Scientist: The target is a winged helix family transcriptional regulator from Chloroflexota: MMEDNFIPLTPSNFDYMVTLVRHCPNAVAYEVLVSESQGYEVTRHEGREMARWRIHELRKALEPDPKKPRFIITVRGSGYRLAL

The starting nanobody, numbered sequentially, is: QVQLQESGGGLVQAGGSLRLSCAASGGVSSIVAMAWFRQAPGKAREFAAGILIKSRITDYEDSVKGRFTISRDNAKNTMYLQMNSLKPEDTAVYYCAATTEADDDDDDDDDDDDYWGKGTQVTVSS

A model of the two together, with the target as the first chain:
């Protein structure tokens, strides 16, 4: 029995990926990631919570081990970046 | 410290509706975000819907957008998930989650003060 082991990106999660690619390899601040991907104006603290919901989903879809990410990297106190 | 109690799960036919509730107690003034996650059998837990407490901005996973509505009653510290047009693929244990304010360090690893309820089963029959 074989199981599909990838999770396709939803359109909203794909928009986040596009934003990360557009700024690669630079970190994208939490509120910028939210505003460029979804159009919401949020504080940095609010943006961190919204972004982490989506980054969790992206890592599950793209990372071999989401708990040890190789592509979608946290930049502490700043945001997220895409690594090459 | 923060305690979360889900209710409202059950068995419903496809096309039906359910309303989930999550009552928060203990330390509720520090809650900055609340969310619903769900875990289908044999699958990883996934985000379904979330709400920011101060701004009341909501966000939804695409598979539920337009069918689910998250809301919160601030006086009762209770979050709701109205689930309409339910499908068999919505069958899952639904967990309430709350995130409390971390200090100015927003290192996004798993040690933010996240609190989880025990979950409530939603089963959608075809």

Colleague: All structures and binding effects here are computed, not measured.

Scientist: Is the D114Y variant, altered in CDR3, a stronger binder?

Colleague: Yes, it is predicted to be stronger. Asp114 forms a salt bridge with target Arg52. Tyrosine lies against that arginine and hydrogen-bonds to target Trp53, while binder Asp113 picks up salt bridges to target Arg48 and Arg52. This becomes the working design.

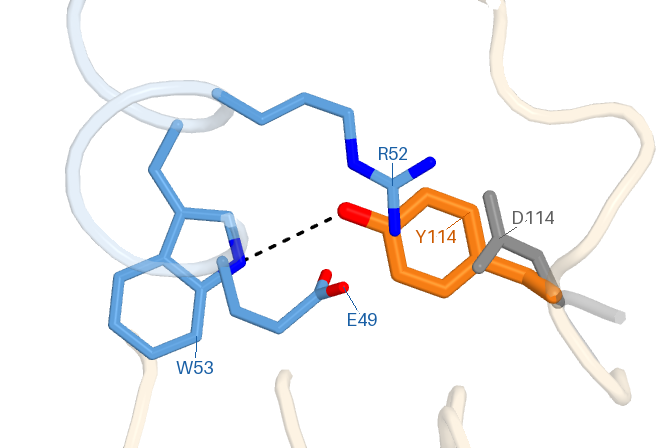
D114Y near target Arg52 and Trp53, with the old side chain gray, the new orange and target residues blue. Throughout, dashed lines are the polar contacts of just the one model drawn; the description keeps to bonds found in a majority of the models.

Scientist: Does the nanobody bind better with Y114L?

Colleague: No, the prediction is far worse. Leucine lacks the ring and hydroxyl that meet target Arg52 and Trp53, but no reliable pose emerges, so its contacts are unknown. Tyrosine stays.

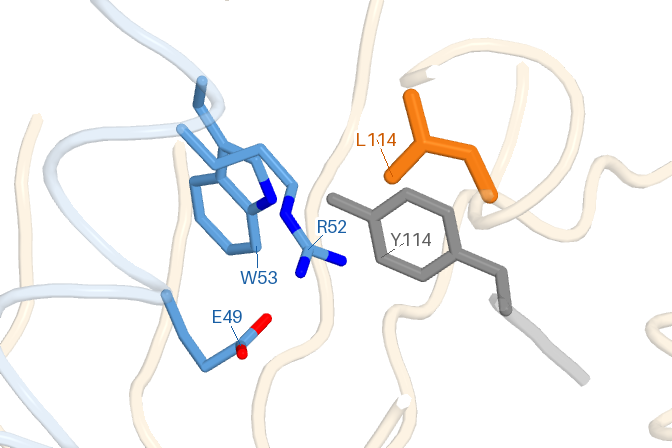
Y114L near target Arg52 and Trp53.

Scientist: Next door, does D113Q retain, exceed or fall short of the working design's binding?

Colleague: It is predicted to fall short. Aspartate pairs with target Arg48 and Arg52, whereas neutral glutamine only grazes Arg52. The negative charge seems important, and we keep it.

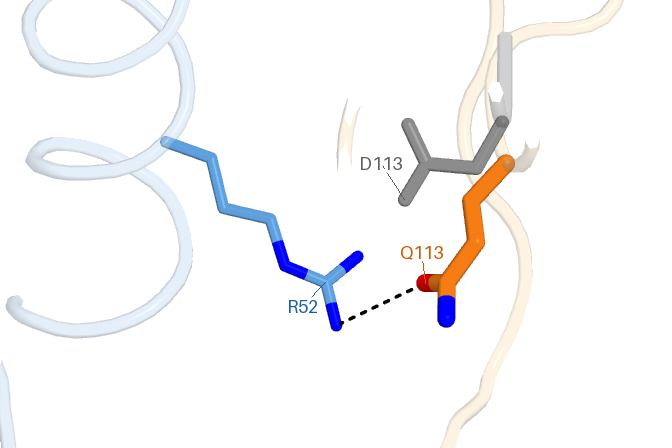
D113Q near target Arg52, with the old binder overlaid on the new pose.

Scientist: How does T58I, in CDR2, compare?

Colleague: It probably underperforms and is dropped. Both threonine and isoleucine merely brush target Tyr40, so local contacts don't explain this. Farther away, binder Asp106 loses a backbone hydrogen bond with target Arg76.

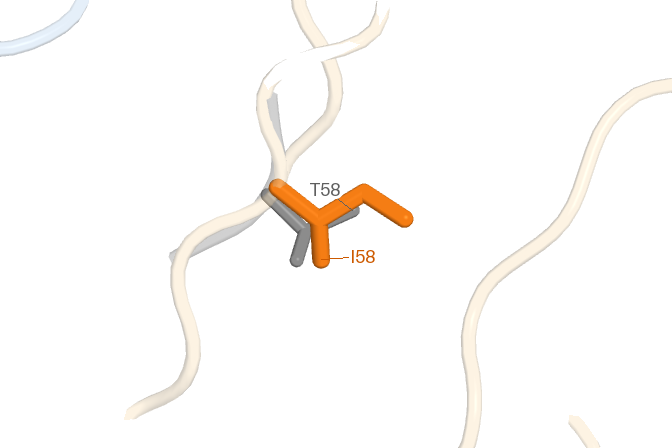
T58I, with no target residue close enough to draw.

Scientist: True or false: with G50F in CDR2, the nanobody no longer binds as well.

Colleague: True, it is predicted to bind less well. Glycine scarcely reaches target Trp53, while phenylalanine contacts target Glu49, Met50 and Trp53. However, binder Ala33 loses its contacts with Glu49 and Trp53, and the Asp106 bond goes too. The ring may crowd its neighbors, so glycine stays.

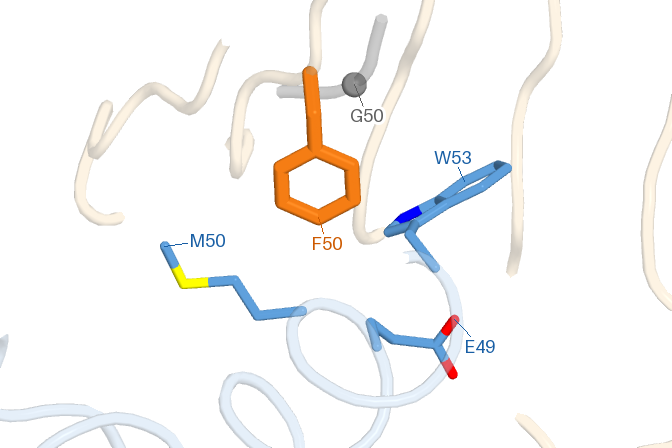
G50F near target Glu49, Met50 and Trp53.

Scientist: Does D105F, in CDR3, make a stronger binder?

Colleague: Yes, stronger in the model. Aspartate hardly touches target Arg48. Phenylalanine nestles against target Tyr30, Arg44, His45 and Arg48, and its backbone hydrogen-bonds to that of target Gly77. Aromatic rings and arginine's flat end offer good packing surfaces, which may explain the gain. The working design takes Phe105.

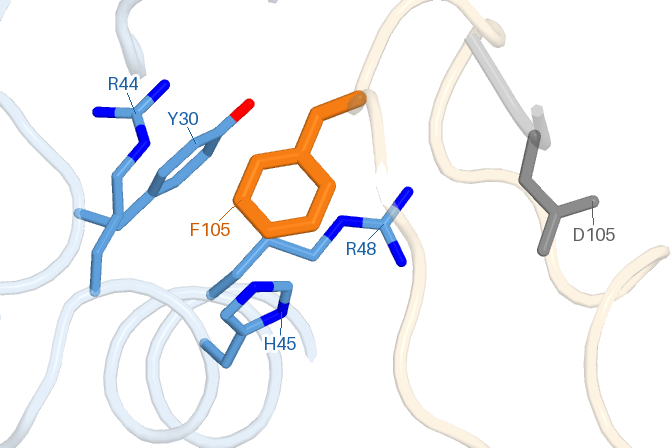
D105F near target Tyr30, Arg44, His45 and Arg48, with the old binder overlaid on the new pose.

Scientist: Is binding better with D109E in the same loop?

Colleague: No, it is expected to be about the same. Both acids form a salt bridge with target Arg59 and a hydrogen bond with target Thr74. Glutamate gives up aspartate's contacts with target Tyr80, apparently at little cost. Asp109 remains.

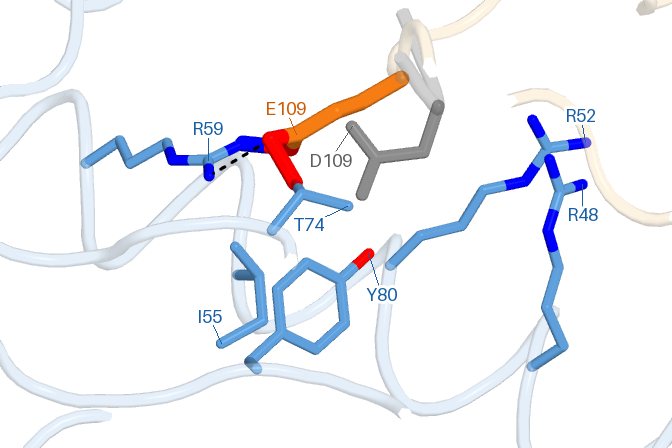
D109E near target Arg59, Thr74 and Tyr80.

Scientist: Where does Y114F stand against the working design?

Colleague: Its predicted binding falls short. Tyrosine rests against target Arg52, while phenylalanine contacts target Trp53 instead, and several other contacts rearrange. With aspartate and leucine also faring worse, ring and hydroxyl together seem to matter. We keep tyrosine.

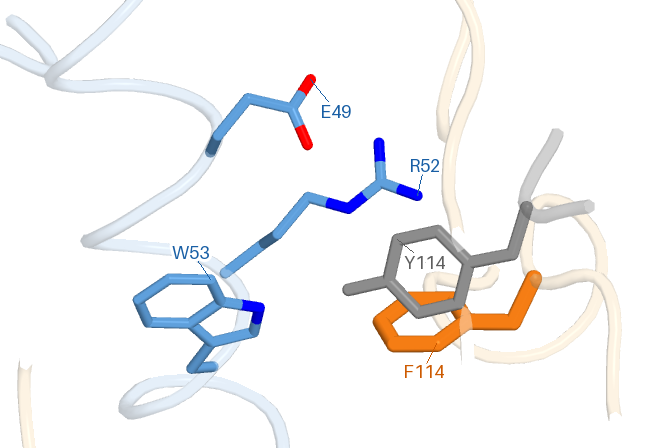
Y114F near target Arg52 and Trp53.

Scientist: What does D59E do in CDR2?

Colleague: It probably outperforms the working design. The longer acid keeps the salt bridge to target Arg54 and the contact with target Trp53, but loses those with target Gln38 and Met50. Binder Leu52 gains contact with Trp53, perhaps through a better fit, though the contacts don't clearly explain the improvement. Glu59 is carried forward.

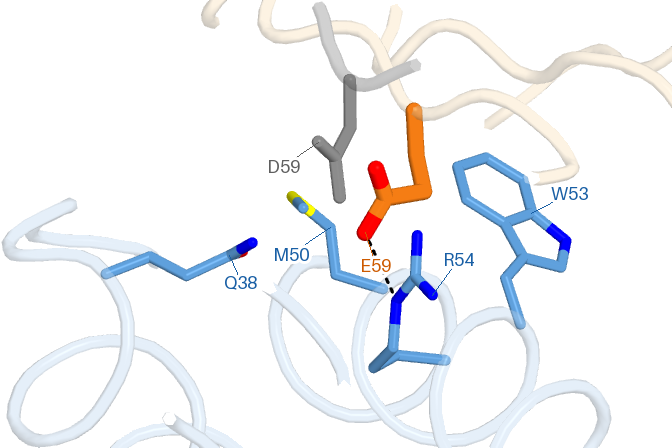
D59E near target Gln38, Met50, Trp53 and Arg54.

Scientist: True or false: D110F, in CDR3, weakens binding.

Colleague: False, it is predicted to bind just as well. Aspartate only skims target Arg52, whereas phenylalanine lies against target Arg52, Trp53 and His56. Meanwhile, binder Asp108 takes over Asp109's bonds to target Arg59 and Thr74, and binder Ala35 loses contact with Trp53. Gains and losses may cancel, and the replacement isn't kept.

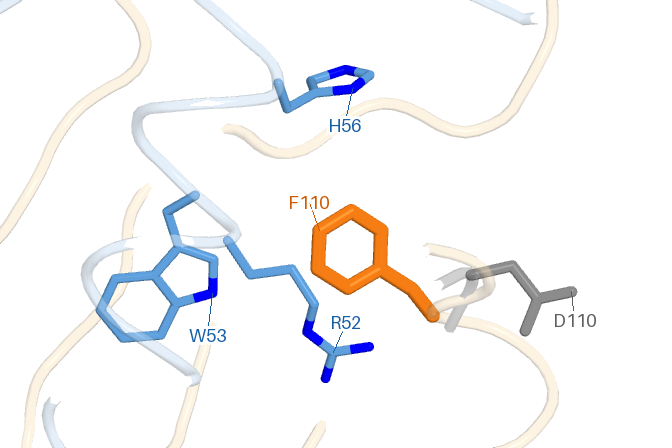
D110F near target Arg52, Trp53 and His56, with the old binder overlaid on the new pose.

Scientist: Is the S55F variant, changed in CDR2, stronger?

Colleague: No, it is modelled as far weaker. Serine hydrogen-bonds to target Glu46 through both side chain and backbone. Phenylalanine has no hydroxyl to offer and makes no lasting contact. Binder Ala102 also loses its backbone hydrogen bond with target His45. Serine looks like an anchor and stays.

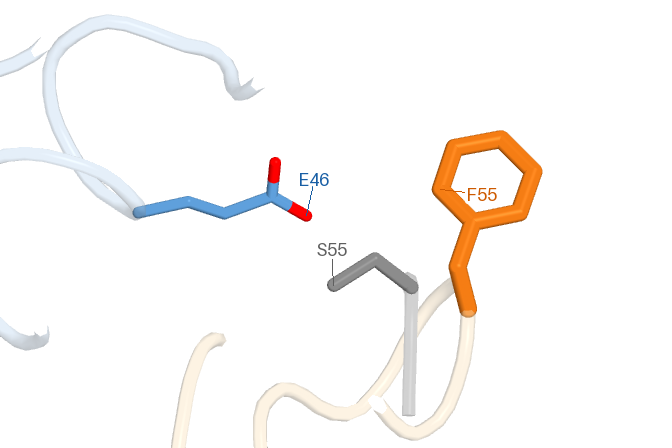
S55F near target Glu46.

Scientist: Does D106M, in CDR3, improve binding?

Colleague: No, the prediction is about the same. Aspartate has no persistent target contact in this design, and methionine leans on target Arg76. Touching that loop residue seems to add little, so the working design is unchanged.

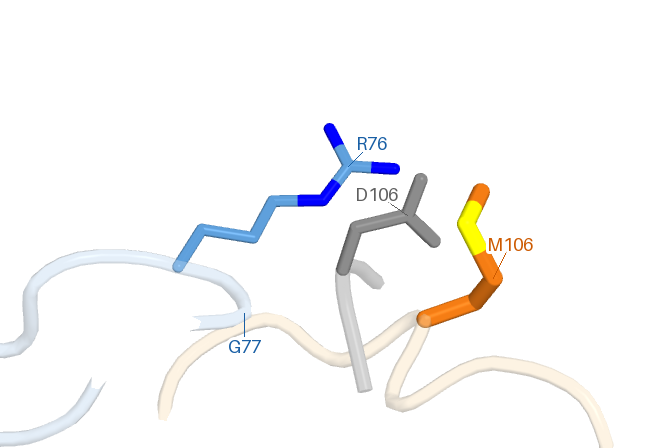
D106M near target Arg76 and Gly77.

Scientist: Does V32A, in CDR1, match, beat or trail the working design?

Colleague: It is predicted to trail. Valine touches target His45 and Glu46, but the smaller alanine reaches only His45, and binder Ala102 loses its bond to that histidine. Valine's extra bulk may steady this region, and we retain it.

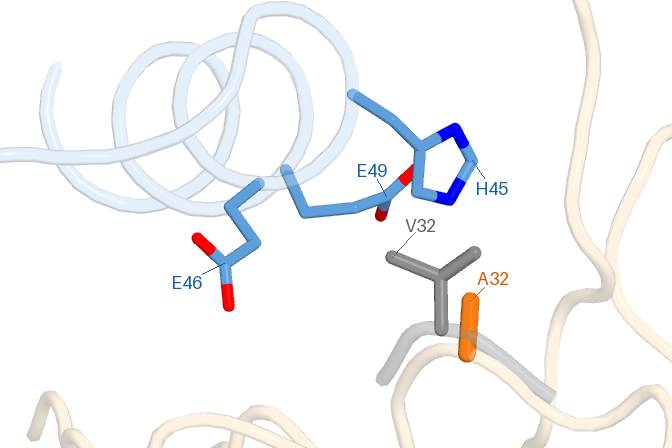
V32A near target His45, Glu46 and Glu49.

Scientist: How does D110Y compare?

Colleague: It probably matches the working design. Where aspartate makes glancing contact, tyrosine rests on target Arg52 and Trp53 and hydrogen-bonds to the Arg52 backbone. Binder Asp108 again takes over Asp109's bonds. Neither ring tried here brings a clear predicted gain, so Asp110 stays.

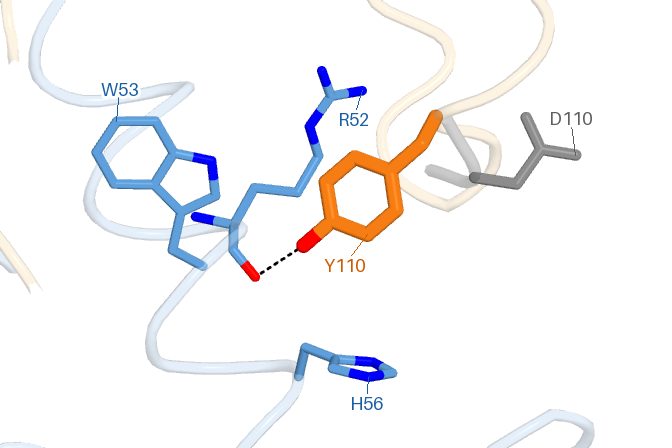
D110Y near target Arg52, Trp53 and His56, with the old binder overlaid on the new pose.

Scientist: True or false: with Glu59 now in the binder, D109E reduces binding.

Colleague: False, predicted binding holds level. Glutamate preserves aspartate's bonds to target Arg59 and Thr74 and adds some packing against Thr74. Either length of acid seems to serve, and aspartate remains.

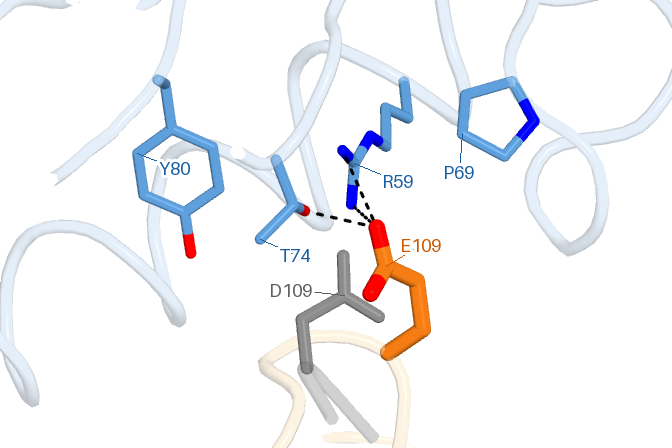
D109E near target Arg59, Thr74 and Tyr80.

Scientist: Does L52Q, in CDR2, give a stronger binder?

Colleague: No, a much weaker one is predicted. Leucine sits against target Glu46, Met50 and Trp53, and glutamine loses the tryptophan. Binder Ser55 and Ala102 also lose backbone hydrogen bonds, despite a new salt bridge from binder Asp108 to target Arg48. A polar amide probably suits this greasy patch poorly. Leucine stays.

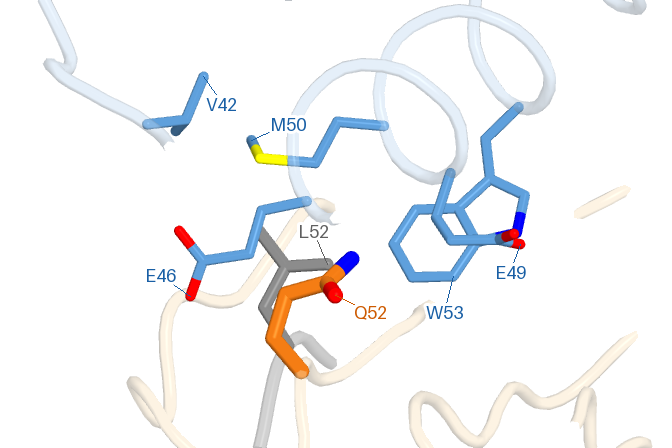
L52Q near target Glu46, Met50 and Trp53.

Scientist: Does the nanobody bind better with E59R?

Colleague: No, far worse by prediction. Glutamate touches target Trp53 and pairs with target Arg54. Arginine would bring like charges together, a plausible cause, although the model finds no trustworthy pose to confirm it. We keep glutamate.

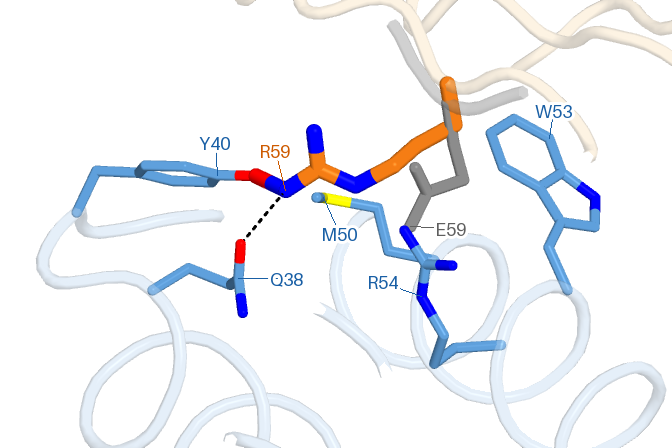
E59R near target Met50, Trp53 and Arg54.

Scientist: Which design is best overall?

Colleague: The one combining D114Y, D105F and D59E. It is predicted to bind far better than the start, with moderate confidence in its interface: QVQLQESGGGLVQAGGSLRLSCAASGGVSSIVAMAWFRQAPGKAREFAAGILIKSRITEYEDSVKGRFTISRDNAKNTMYLQMNSLKPEDTAVYYCAATTEADDFDDDDDDDDYYWGKGTQVTVSS

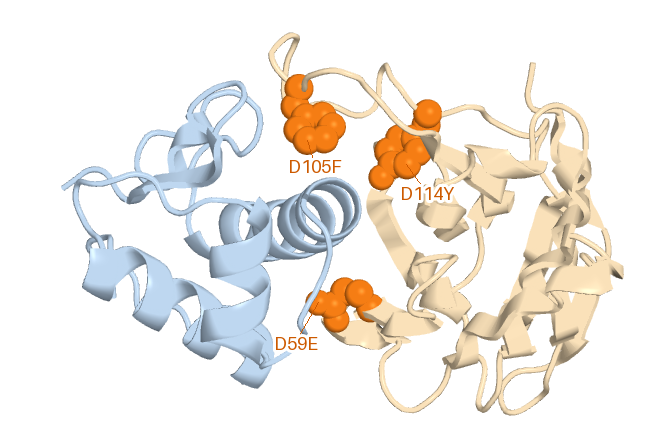
The final complex, with the target pale blue, the binder pale orange and side chains differing from the start as orange spheres.

Scientist: So what does this target want from a binder?

Colleague: The predictions favor a mix of close packing and acids along its helical surface. They favor binder Phe105 against target Tyr30, Arg44, His45 and Arg48, binder Tyr114 beside target Arg52 and Trp53, and binder Leu52 on target Met50 and Trp53. Acids suit binder position 113 facing target Arg48 and Arg52, position 109 facing target Arg59, and position 59, preferably glutamate, facing target Arg54. Around target His45 and Glu46, keep the binder's Val32 and small, polar Ser55.

On the binder, the predictions argue against large rings at 50 or 55, glutamine at 52 or 113, arginine at 59, isoleucine at 58, shrinking Val32, and trading Tyr114 for leucine or phenylalanine. Added contacts at 106 or 110 bring no clear predicted benefit, so judge each new contact alongside whatever it displaces.